# Building an antibody Fv against phosphonoacetate hydrolase

The target is a bacterial phosphonoacetate hydrolase, possibly one domain of it. The binder covers a strand-rich face crowded with lysines and arginines, with a few acids and small greasy patches between them.

Target sequence: MTDDVTKDSNGNILADGDSVTLIKDLKVKGSGGVTLKRGTLVKNIRLTGDTDEIEANVDKVRGLVLRTEFVKKA

Starting binder, an antibody Fv with heavy chain H: and light chain L:, each numbered sequentially: VH: EVQLVESGGGLMRPGGSLKLSCAASGFTFSDYSMSWVRQTPEKRLEWVAYITAYFLVGYYADTEKGRFTISRDNAKNTLYLQLSSLKIEDTAMYYCVRGLLGGHKNTYWGQGTSVTVSS VL: DIKMTQSPSSMYASLGERVTFTCKASQDVENLVSWFQQRPGKSPKTLIYRASKLEDGVPSRFSGSGSGQDYSLTISSLEYEDMGVYFCLQSYDQQGTFGGGTKLELK

The predicted pose of the binder on its target:
């Protein structure tokens, strides 16, 4: 039986509370068009029911939803 | 088995307010981000807002310019959309949608609730 | 803002034909494109997520492809139940933009 698990862009398993870094620049609309730079550290992630996404707070952006393909485990 | 049932739509005059509800069942509601999408009389689809699953943060389309508020009550498995300062161009069928944004697998749509704004 | 351009606005095809819908983004959207079907009188239904992945329960005659700015949905052999309007959606920039839709009609 194969379990669905949340994995970073390199296939590493992610869990609630982990830290990740962005592997590319990402634009966030709705917060004045803020761009999060490649290499930004994202702490205390939370998993959702979708294994391709995580939620986190990053600097001044609260409740950011990130695709796991855009992050790597720190 | 996933069900999303919208309610609260109606006929309104410009400047009015209305609160839409979406009752969710058949899944763990608190695990999923939720969206409102509307379909205009011209049949165009417009994303309106979404709210995150864990941090409960709302994001909004630029077109409503702060007139709408998305919220959820995870204890009641219910999503809400507060519509304020209604305009004729807000006339649409409003759909509750699970997991629409971010290329989400297993997106589900409700049947919609109709909002008509006319003078 | 990211625009999604769908063309044509309508098309005609016969049963059994191969049908391809196209959608062009105004910038690279990193394959965060979904495709939806709306049959007459019904709510939209998701067919494809992340450009090419088939949703559970969707017939295998549907497929998605593309990258960068250019995305396609294909029906390998048209069936009567496939009549309706097809929409694309990009969700790369933490919000969604739908294309204008393409109506599929039988000849």
């Amino acid at each position: 039986m194969t379990d669905d698990v949340t994995k970073d862009s390199n296939g590493n398993i992610l869990a609630d509370g982990d830290s990740v870094t962005l592997i590319k620049d990402l634009k966030v609309k709705g917060s004045g068009g803020v761009t999060l730079k490649r290499g930004t550290l994202v702490k205390n992630i939370r998993l959702t029911g979708d294994t391709d996404e995580i939620e986190a707070n990053v600097d001044k952006v609260r409740g950011l939803v990130l695709r796991t393909e855009f992050v790597k485990k720190a | 088995e996933v069900q999303l049932v919208e309610s609260g739509g109606g006929l309104m005059r410009p400047g009015g307010s209305l609160k839409l509800s979406c009752a969710a069942s058949g899944f763990t509601f608190s695990d999923y981000s939720m969206s409102w999408v509307r379909q205009t009389p011209e049949k165009r689809l417009e994303w309106v807002a979404y709210i995150t699953a864990y941090f409960l943060v709302g994001y909004y389309a630029d077109t409503e310019k702060g007139r709408f508020t998305i919220s959820r009550d995870n204890a009641k498995n219910t999503l809400y959309l507060q519509l304020s300062s209604l305009k004729i161009e807000d006339t649409a069928m409003y759909y509750c949608v699970r997991g629409l944004l971010g290329g989400h697998k297993n997106t589900y749509w409700g049947q919609g609730t109709s909002v008509t704004v006319s003078s | 803002d990211i625009k999604m351009t769908q063309s044509p606005s309508s098309m005609y095809a016969s049963l059994g034909e191969r049908v391809t819908f196209t959608c062009k983004a105004s910038q690279d959207v990193e394959n965060l494109v979904s495709w939806f079907q709306q049959r007459p009188g019904k709510s939209p239904k998701t067919l494809i997520y992340r450009a090419s992945k088939l949703e559970d329960g969707v017939p295998s005659r549907f497929s998605g492809s593309g990258s960068g700015q250019d995305y396609s949905l294909t029906i390998s052999s048209l069936e009567y139940e496939d009549m309706g309007v097809y929409f694309c959606l990009q969700s790369y920039d933490q919000q969604g933009t739908f294309g204008g839709g393409t109506k599929l009609e039988l000849k």

The heavy chain's second loop lies along target R46, E55, N57 and G63, with H:F55 packing broadly there and H:Y50 on V65. H:D31 and H:Y32 meet G49, and H:H104 sits by D50 and E53. On the light chain, L:D1 and L:E30 pair with target K29 and K24, while L:L32 rests on R67.

Structures and outcomes here are all computed; nobody has tested any of these effects at the bench.

## 1. H:D31->E

H:D31, in the first heavy loop, holds target G49 through a backbone-to-backbone hydrogen bond. If H:D31->E is introduced, the predicted verdict for binding is essentially no change, and the parent sequence stays. H:E31 keeps the same bond. The likely reason is that the contact runs through the backbone, and the acidic charge is unchanged.

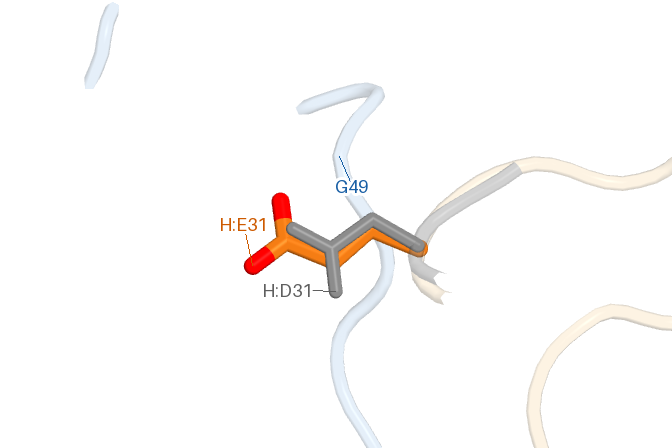
H:D31->E beside target G49, with the old side chain in gray, the new one in orange and the target in blue. These views use one predicted model apiece and draw its polar contacts as dashes; some don't hold up in repeat predictions, and the text doesn't count them.

## 2. H:T52->R

H:T52, in the second heavy loop, only grazes target E55, G63 and V65. For the H:T52->R mutant, we'd expect binding to be far weaker than the parent sequence's, so the edit is dropped. The model finds no trustworthy placement for H:R52, so there are no new contacts to interpret. Arginine's much greater bulk is a plausible cause.

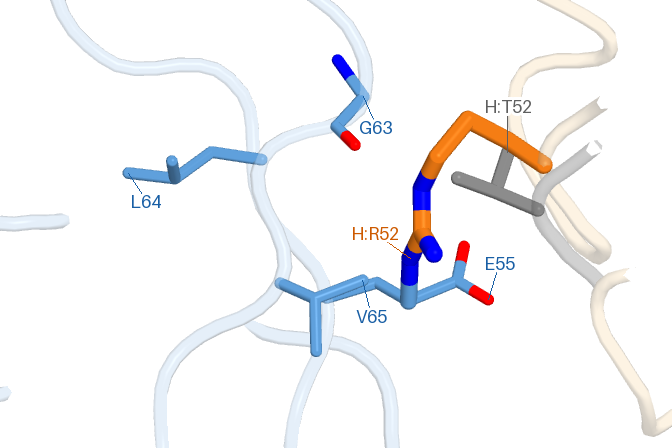
H:T52->R, shown with target E55, G63, L64 and V65.

## 3. H:S33->N

H:S33 ends the first heavy loop's contact stretch and comes only lightly near target E53. Carrying H:S33->N, the binder is predicted to bind about like the parent sequence, which is kept. H:N33 gains a hydrogen bond to E53, and H:T52 gains one to E55. Perhaps these polar contacts cost about as much as they return, since polar groups must give up water to form them.

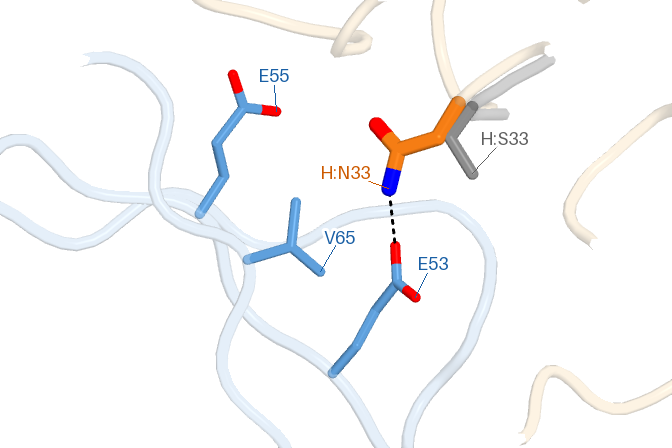
H:S33->N, shown with target E53, E55 and V65.

## 4. H:S33->Y with H:T52->Y

Both edits replace small residues with tyrosine: H:S33 near target E53, and H:T52 near E55, G63 and V65. Introduced together, they give a predicted affinity that is severely compromised, and the parent sequence stands. Neither tyrosine settles into a reliable position. Two large rings may be too much for this space, but the pair cannot show which one does the harm.

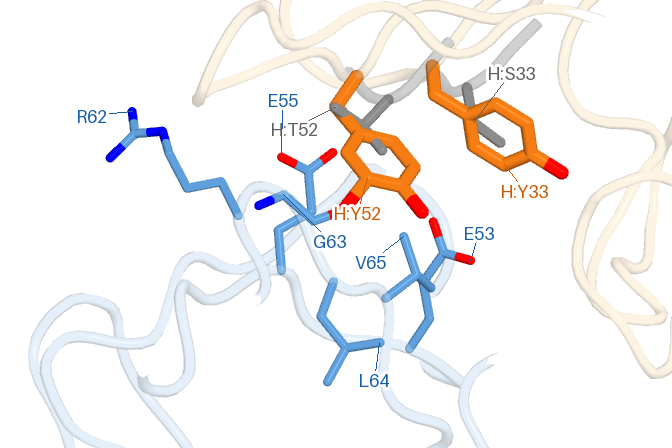
H:S33->Y and H:T52->Y, shown with target E53, E55, R62, G63, L64 and V65.

## 5. H:Y54->K with L:R50->V

H:Y54 packs on target R46 and E55 and makes a backbone hydrogen bond to E55. L:R50, in the second light loop, forms salt bridges with D52 and E69 but sits close to the like-charged R67. The complex formed by the target and this double mutant is likely tighter than with the parent sequence, so both edits carry forward.

H:K54 keeps the old contacts and adds T48, while L:V50 merely skims R67. Removing a positive charge beside R67 may help, although salt bridges go with it. The two edits' shares cannot be separated.

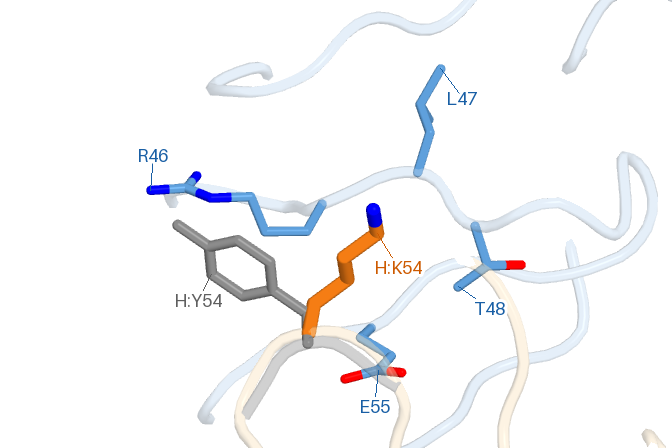
H:Y54->K, shown with target R46, L47, T48 and E55.

## 6. L:Q27->I

L:Q27, in the first light loop, lightly brushes target K27. If L:Q27->I is introduced, the predicted verdict is no real change, and the parent sequence remains. L:I27 has no lasting contact with the target. The position probably lies too far out on the rim for its side chain to matter much.

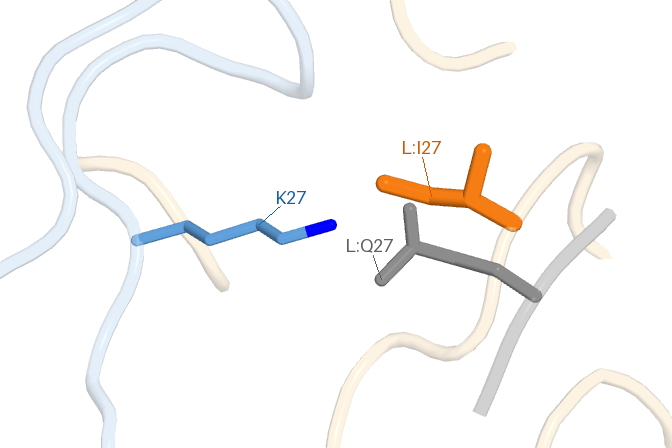
L:Q27->I, shown with target K27.

## 7. H:A53->V with L:E30->F

H:A53 makes a backbone hydrogen bond to target E55, and L:E30 forms a salt bridge with K24. For the double mutant, we'd expect binding to be far weaker than the parent sequence's, and neither edit is kept.

H:V53 retains the backbone bond and also touches T48. L:F30 lies against K24 but cannot pair with its charge. Elsewhere, H:T52 loses its packing on E55 and G63. The missing salt bridge may contribute, but the blame cannot be divided between the edits.

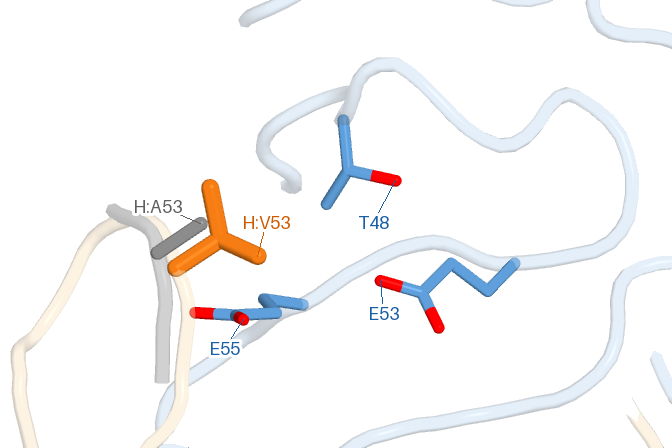
H:A53->V, shown with target T48, E53 and E55.

## 8. H:Y59->T

H:Y59, at the far end of the second heavy loop, uses its side chain to hydrogen-bond to the backbone of target R62. Carrying H:Y59->T, the binder is predicted to bind better than the parent sequence, and the edit is carried forward. H:T59 has no steady contact with the target, and H:K54 lets go of T48. The contacts therefore do not explain the gain; a smaller side chain may simply relieve crowding.

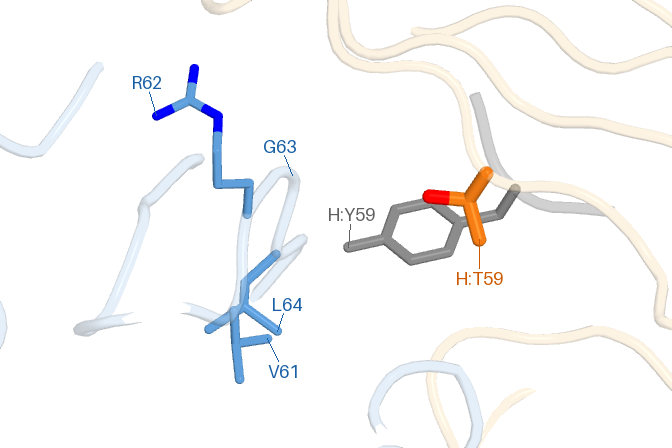
H:Y59->T, shown with target V61, R62, G63 and L64.

## 9. H:K54->I with L:L32->K

H:K54 now packs on target R46 and E55, with its backbone bonded to E55. L:L32 rests on R67 and F70. Introduced together, the edits give a predicted affinity that is compromised, so the parent sequence holds.

H:I54 keeps its predecessor's contacts. L:K32 reaches a salt bridge with E69 but puts a positive charge near R67, and it no longer packs on F70. That like-charge clash is a reasonable suspect, though the pair leaves it unproven.

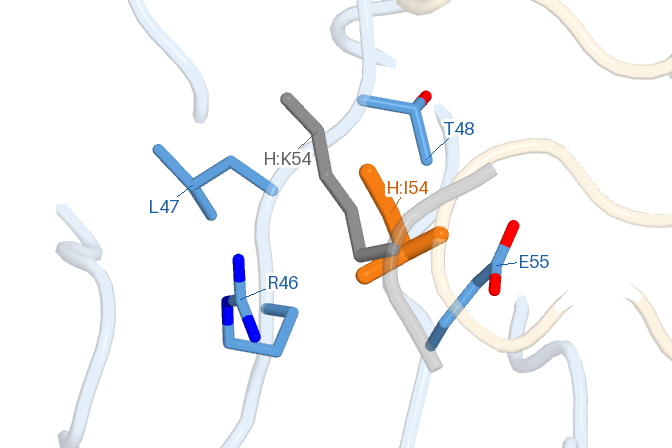
H:K54->I, shown with target R46, L47, T48 and E55.

## 10. H:F55->D with L:E30->V

H:F55 packs on target R46, E55, A56 and N57 and makes a backbone hydrogen bond to E55. L:E30 pairs with K24. The complex with this double mutant is likely looser than with the parent sequence, which is retained.

H:D55 gains a salt bridge with R46 and a hydrogen bond to N57, but gives up the broad aromatic packing and the backbone bond. L:V30 touches K24 and F70 without any charge pairing. Either loss could matter, and the trial does not separate them.

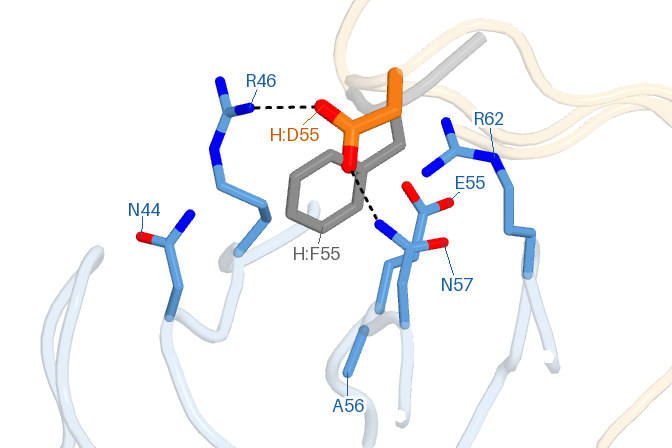
H:F55->D, shown with target N44, R46, E55, A56, N57 and R62.

## 11. H:V57->T with H:H104->S

H:V57 packs on target R62 and G63. H:H104, in the third heavy loop, packs on D50 and hydrogen-bonds to E53. If both edits are introduced, the predicted verdict is about even, and the parent sequence stays. H:T57 keeps the same neighbors, and H:S104 keeps the bond to E53 while losing D50. Threonine is close to valine in size, which may be why the first swap looks harmless.

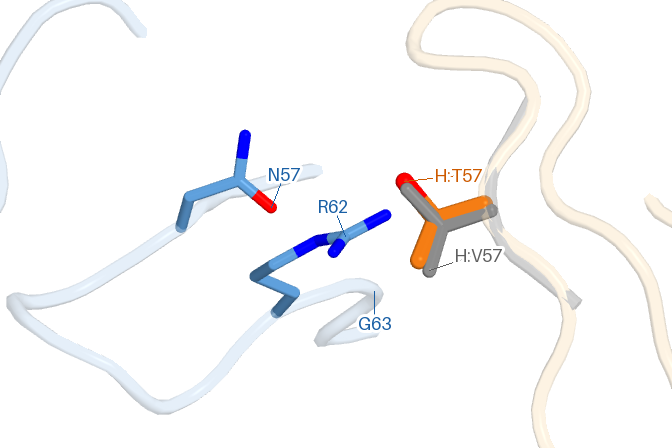
H:V57->T, shown with target N57, R62 and G63.

## 12. H:H104->I

Here H:H104, with its packing on target D50 and its hydrogen bond to E53, is edited alone. For the H:H104->I mutant, we'd expect binding to be on par with the parent sequence's, so nothing is carried forward. H:I104 packs on both D50 and E53 but forms no hydrogen bond. The position seems tolerant, with packing perhaps making up for lost polarity.

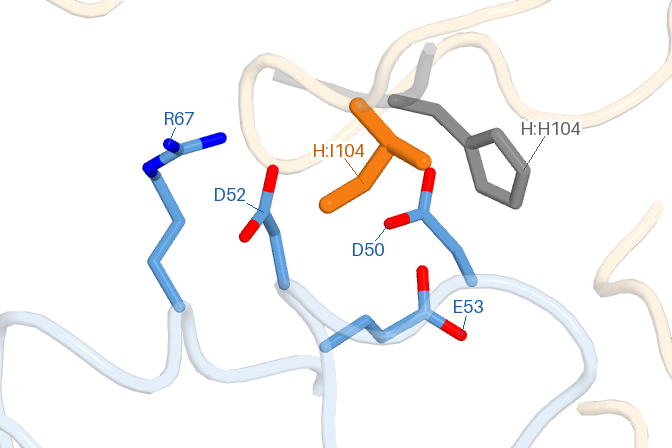
H:H104->I, shown with target D50, D52, E53 and R67.

## 13. H:T52->R, on the newer parent

The edit from the second trial returns in a changed background, where H:T52 packs on target E55 and G63. Carrying H:T52->R, the binder is predicted to bind far worse than the parent sequence, and the edit is dropped. Once more the model offers no dependable placement for the arginine. Its size remains the simplest explanation, and a nearby acid such as E55 evidently does not make it welcome.

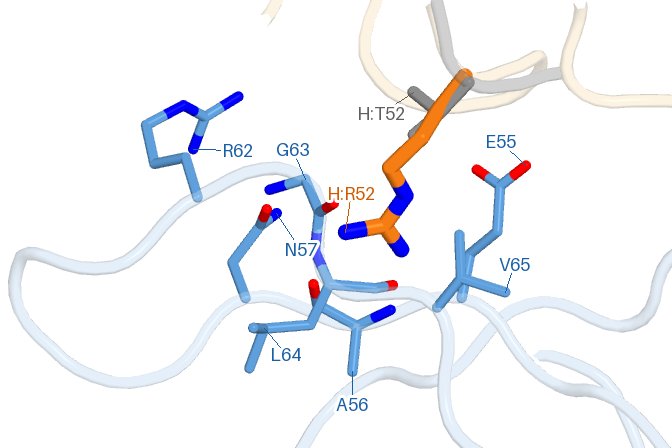
H:T52->R laid onto the earlier design's pose, shown with target E55, A56, N57, R62, G63, L64 and V65.

## 14. H:L101->R

H:L101, in the third heavy loop, scarcely meets target V65. Introduced into the binder, H:L101->R gives a predicted affinity that is roughly conserved, and the parent sequence remains. The side chain of H:R101 hydrogen-bonds to the backbone of V65. Meanwhile H:K105 loses its backbone bond to D50, so the gain may be offset by the loss.

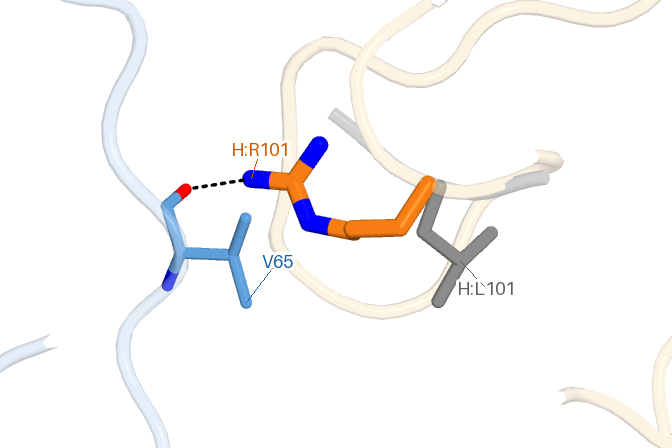
H:L101->R, shown with target V65.

## 15. H:D31->E, on the newer parent

H:D31 still joins target G49 backbone to backbone. The complex with the H:D31->E mutant is likely no different from the one with the parent sequence, which stays in place. H:E31 preserves the bond, and H:K54 regains contact with T48. As before, the edit probably leaves the essentials alone: same charge, same backbone link.

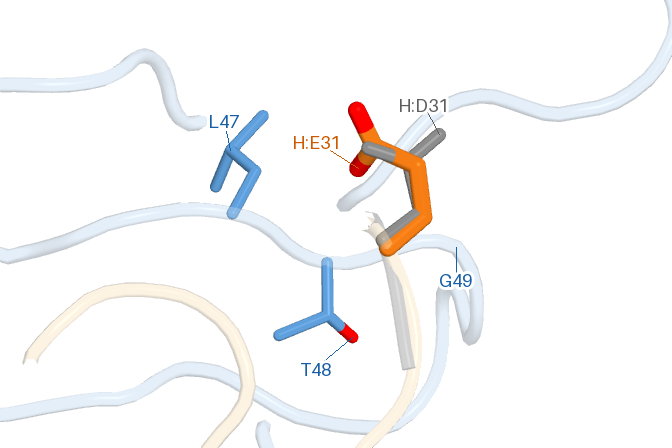
H:D31->E, shown with target L47, T48 and G49.

## 16. H:A53->H with H:G102->Y

H:A53 offers its backbone to target E55, and H:G102 passes lightly by R67. If both edits are introduced, the predicted verdict is a large impairment, and the parent sequence is kept.

H:H53 packs on T48 but loses the backbone bond to E55. H:Y102 packs on V65 and makes a backbone bond to R67. H:Y32 also loses its bond to the backbone of G49. Added bulk at two small positions may disturb the fit, but the edits cannot be judged apart.

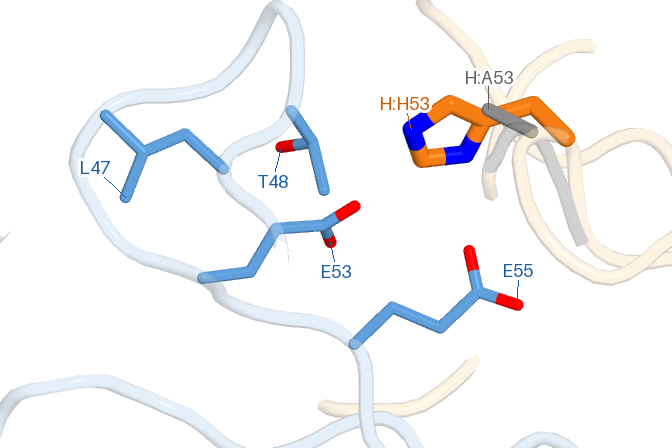
H:A53->H, shown with target L47, T48, E53 and E55.

## 17. H:S33->L

H:S33 has no steady contact with the target in the current parent. For the H:S33->L mutant, we'd expect binding to be stronger than the parent sequence's, and the edit is carried forward. H:L33 packs on target V65, and H:K54 touches T48 again, while L:D1 gives up its packing on K29. A greasy side chain meeting a greasy valine is the likely benefit.

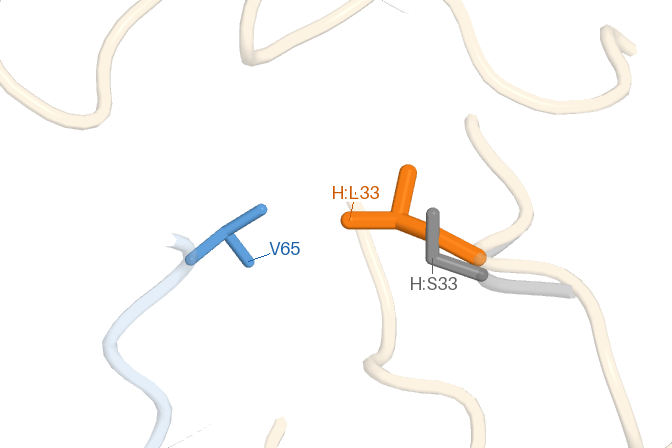
H:S33->L, shown with target V65.

## The best design and what this target wants

The best design is this last mutant, carrying H:S33->L, H:Y54->K, H:Y59->T and L:R50->V. It is predicted to bind far better than the starting binder.

Final binder sequence: VH: EVQLVESGGGLMRPGGSLKLSCAASGFTFSDYLMSWVRQTPEKRLEWVAYITAKFLVGTYADTEKGRFTISRDNAKNTLYLQLSSLKIEDTAMYYCVRGLLGGHKNTYWGQGTSVTVSS VL: DIKMTQSPSSMYASLGERVTFTCKASQDVENLVSWFQQRPGKSPKTLIYVASKLEDGVPSRFSGSGSGQDYSLTISSLEYEDMGVYFCLQSYDQQGTFGGGTKLELK

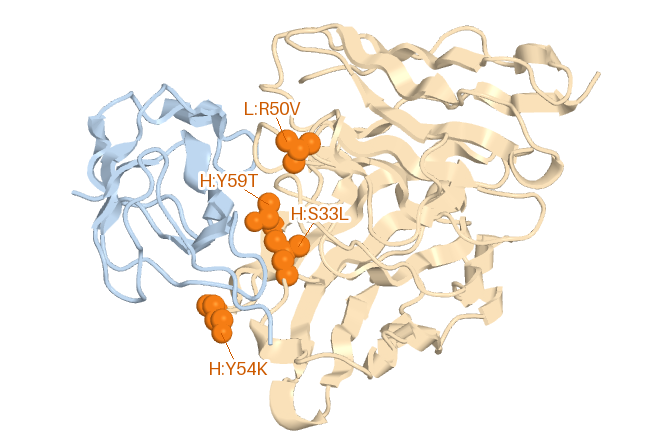
The whole final complex, with the target in pale blue, the binder in pale orange and the changed side chains as orange spheres.

The predictions favor a second heavy loop that lies close to target R46, E55 and G63. H:52 should stay small: arginine fails there twice, and tyrosine fails alongside a second edit. H:53 also appears to want a small residue, though both larger choices were tried only in pairs. H:F55 looks worth keeping for its broad packing, with the same caution. H:59 does better with threonine than with tyrosine, for reasons the contacts leave open.

Facing V65, H:33 favors a greasy, medium-sized leucine; asparagine adds hydrogen bonds without a predicted gain. H:31 accepts either acid, and H:104 tolerates isoleucine, with serine also passing in a pair.

On the light chain, acids suit the lysines at target K24 and K29. Both replacements of L:E30 accompany losses, but never alone. Near R67, extra positive charge is best avoided: removing it at L:50 accompanies a gain and adding it at L:32 a loss, each within a double edit. Testing those edits singly would settle the most.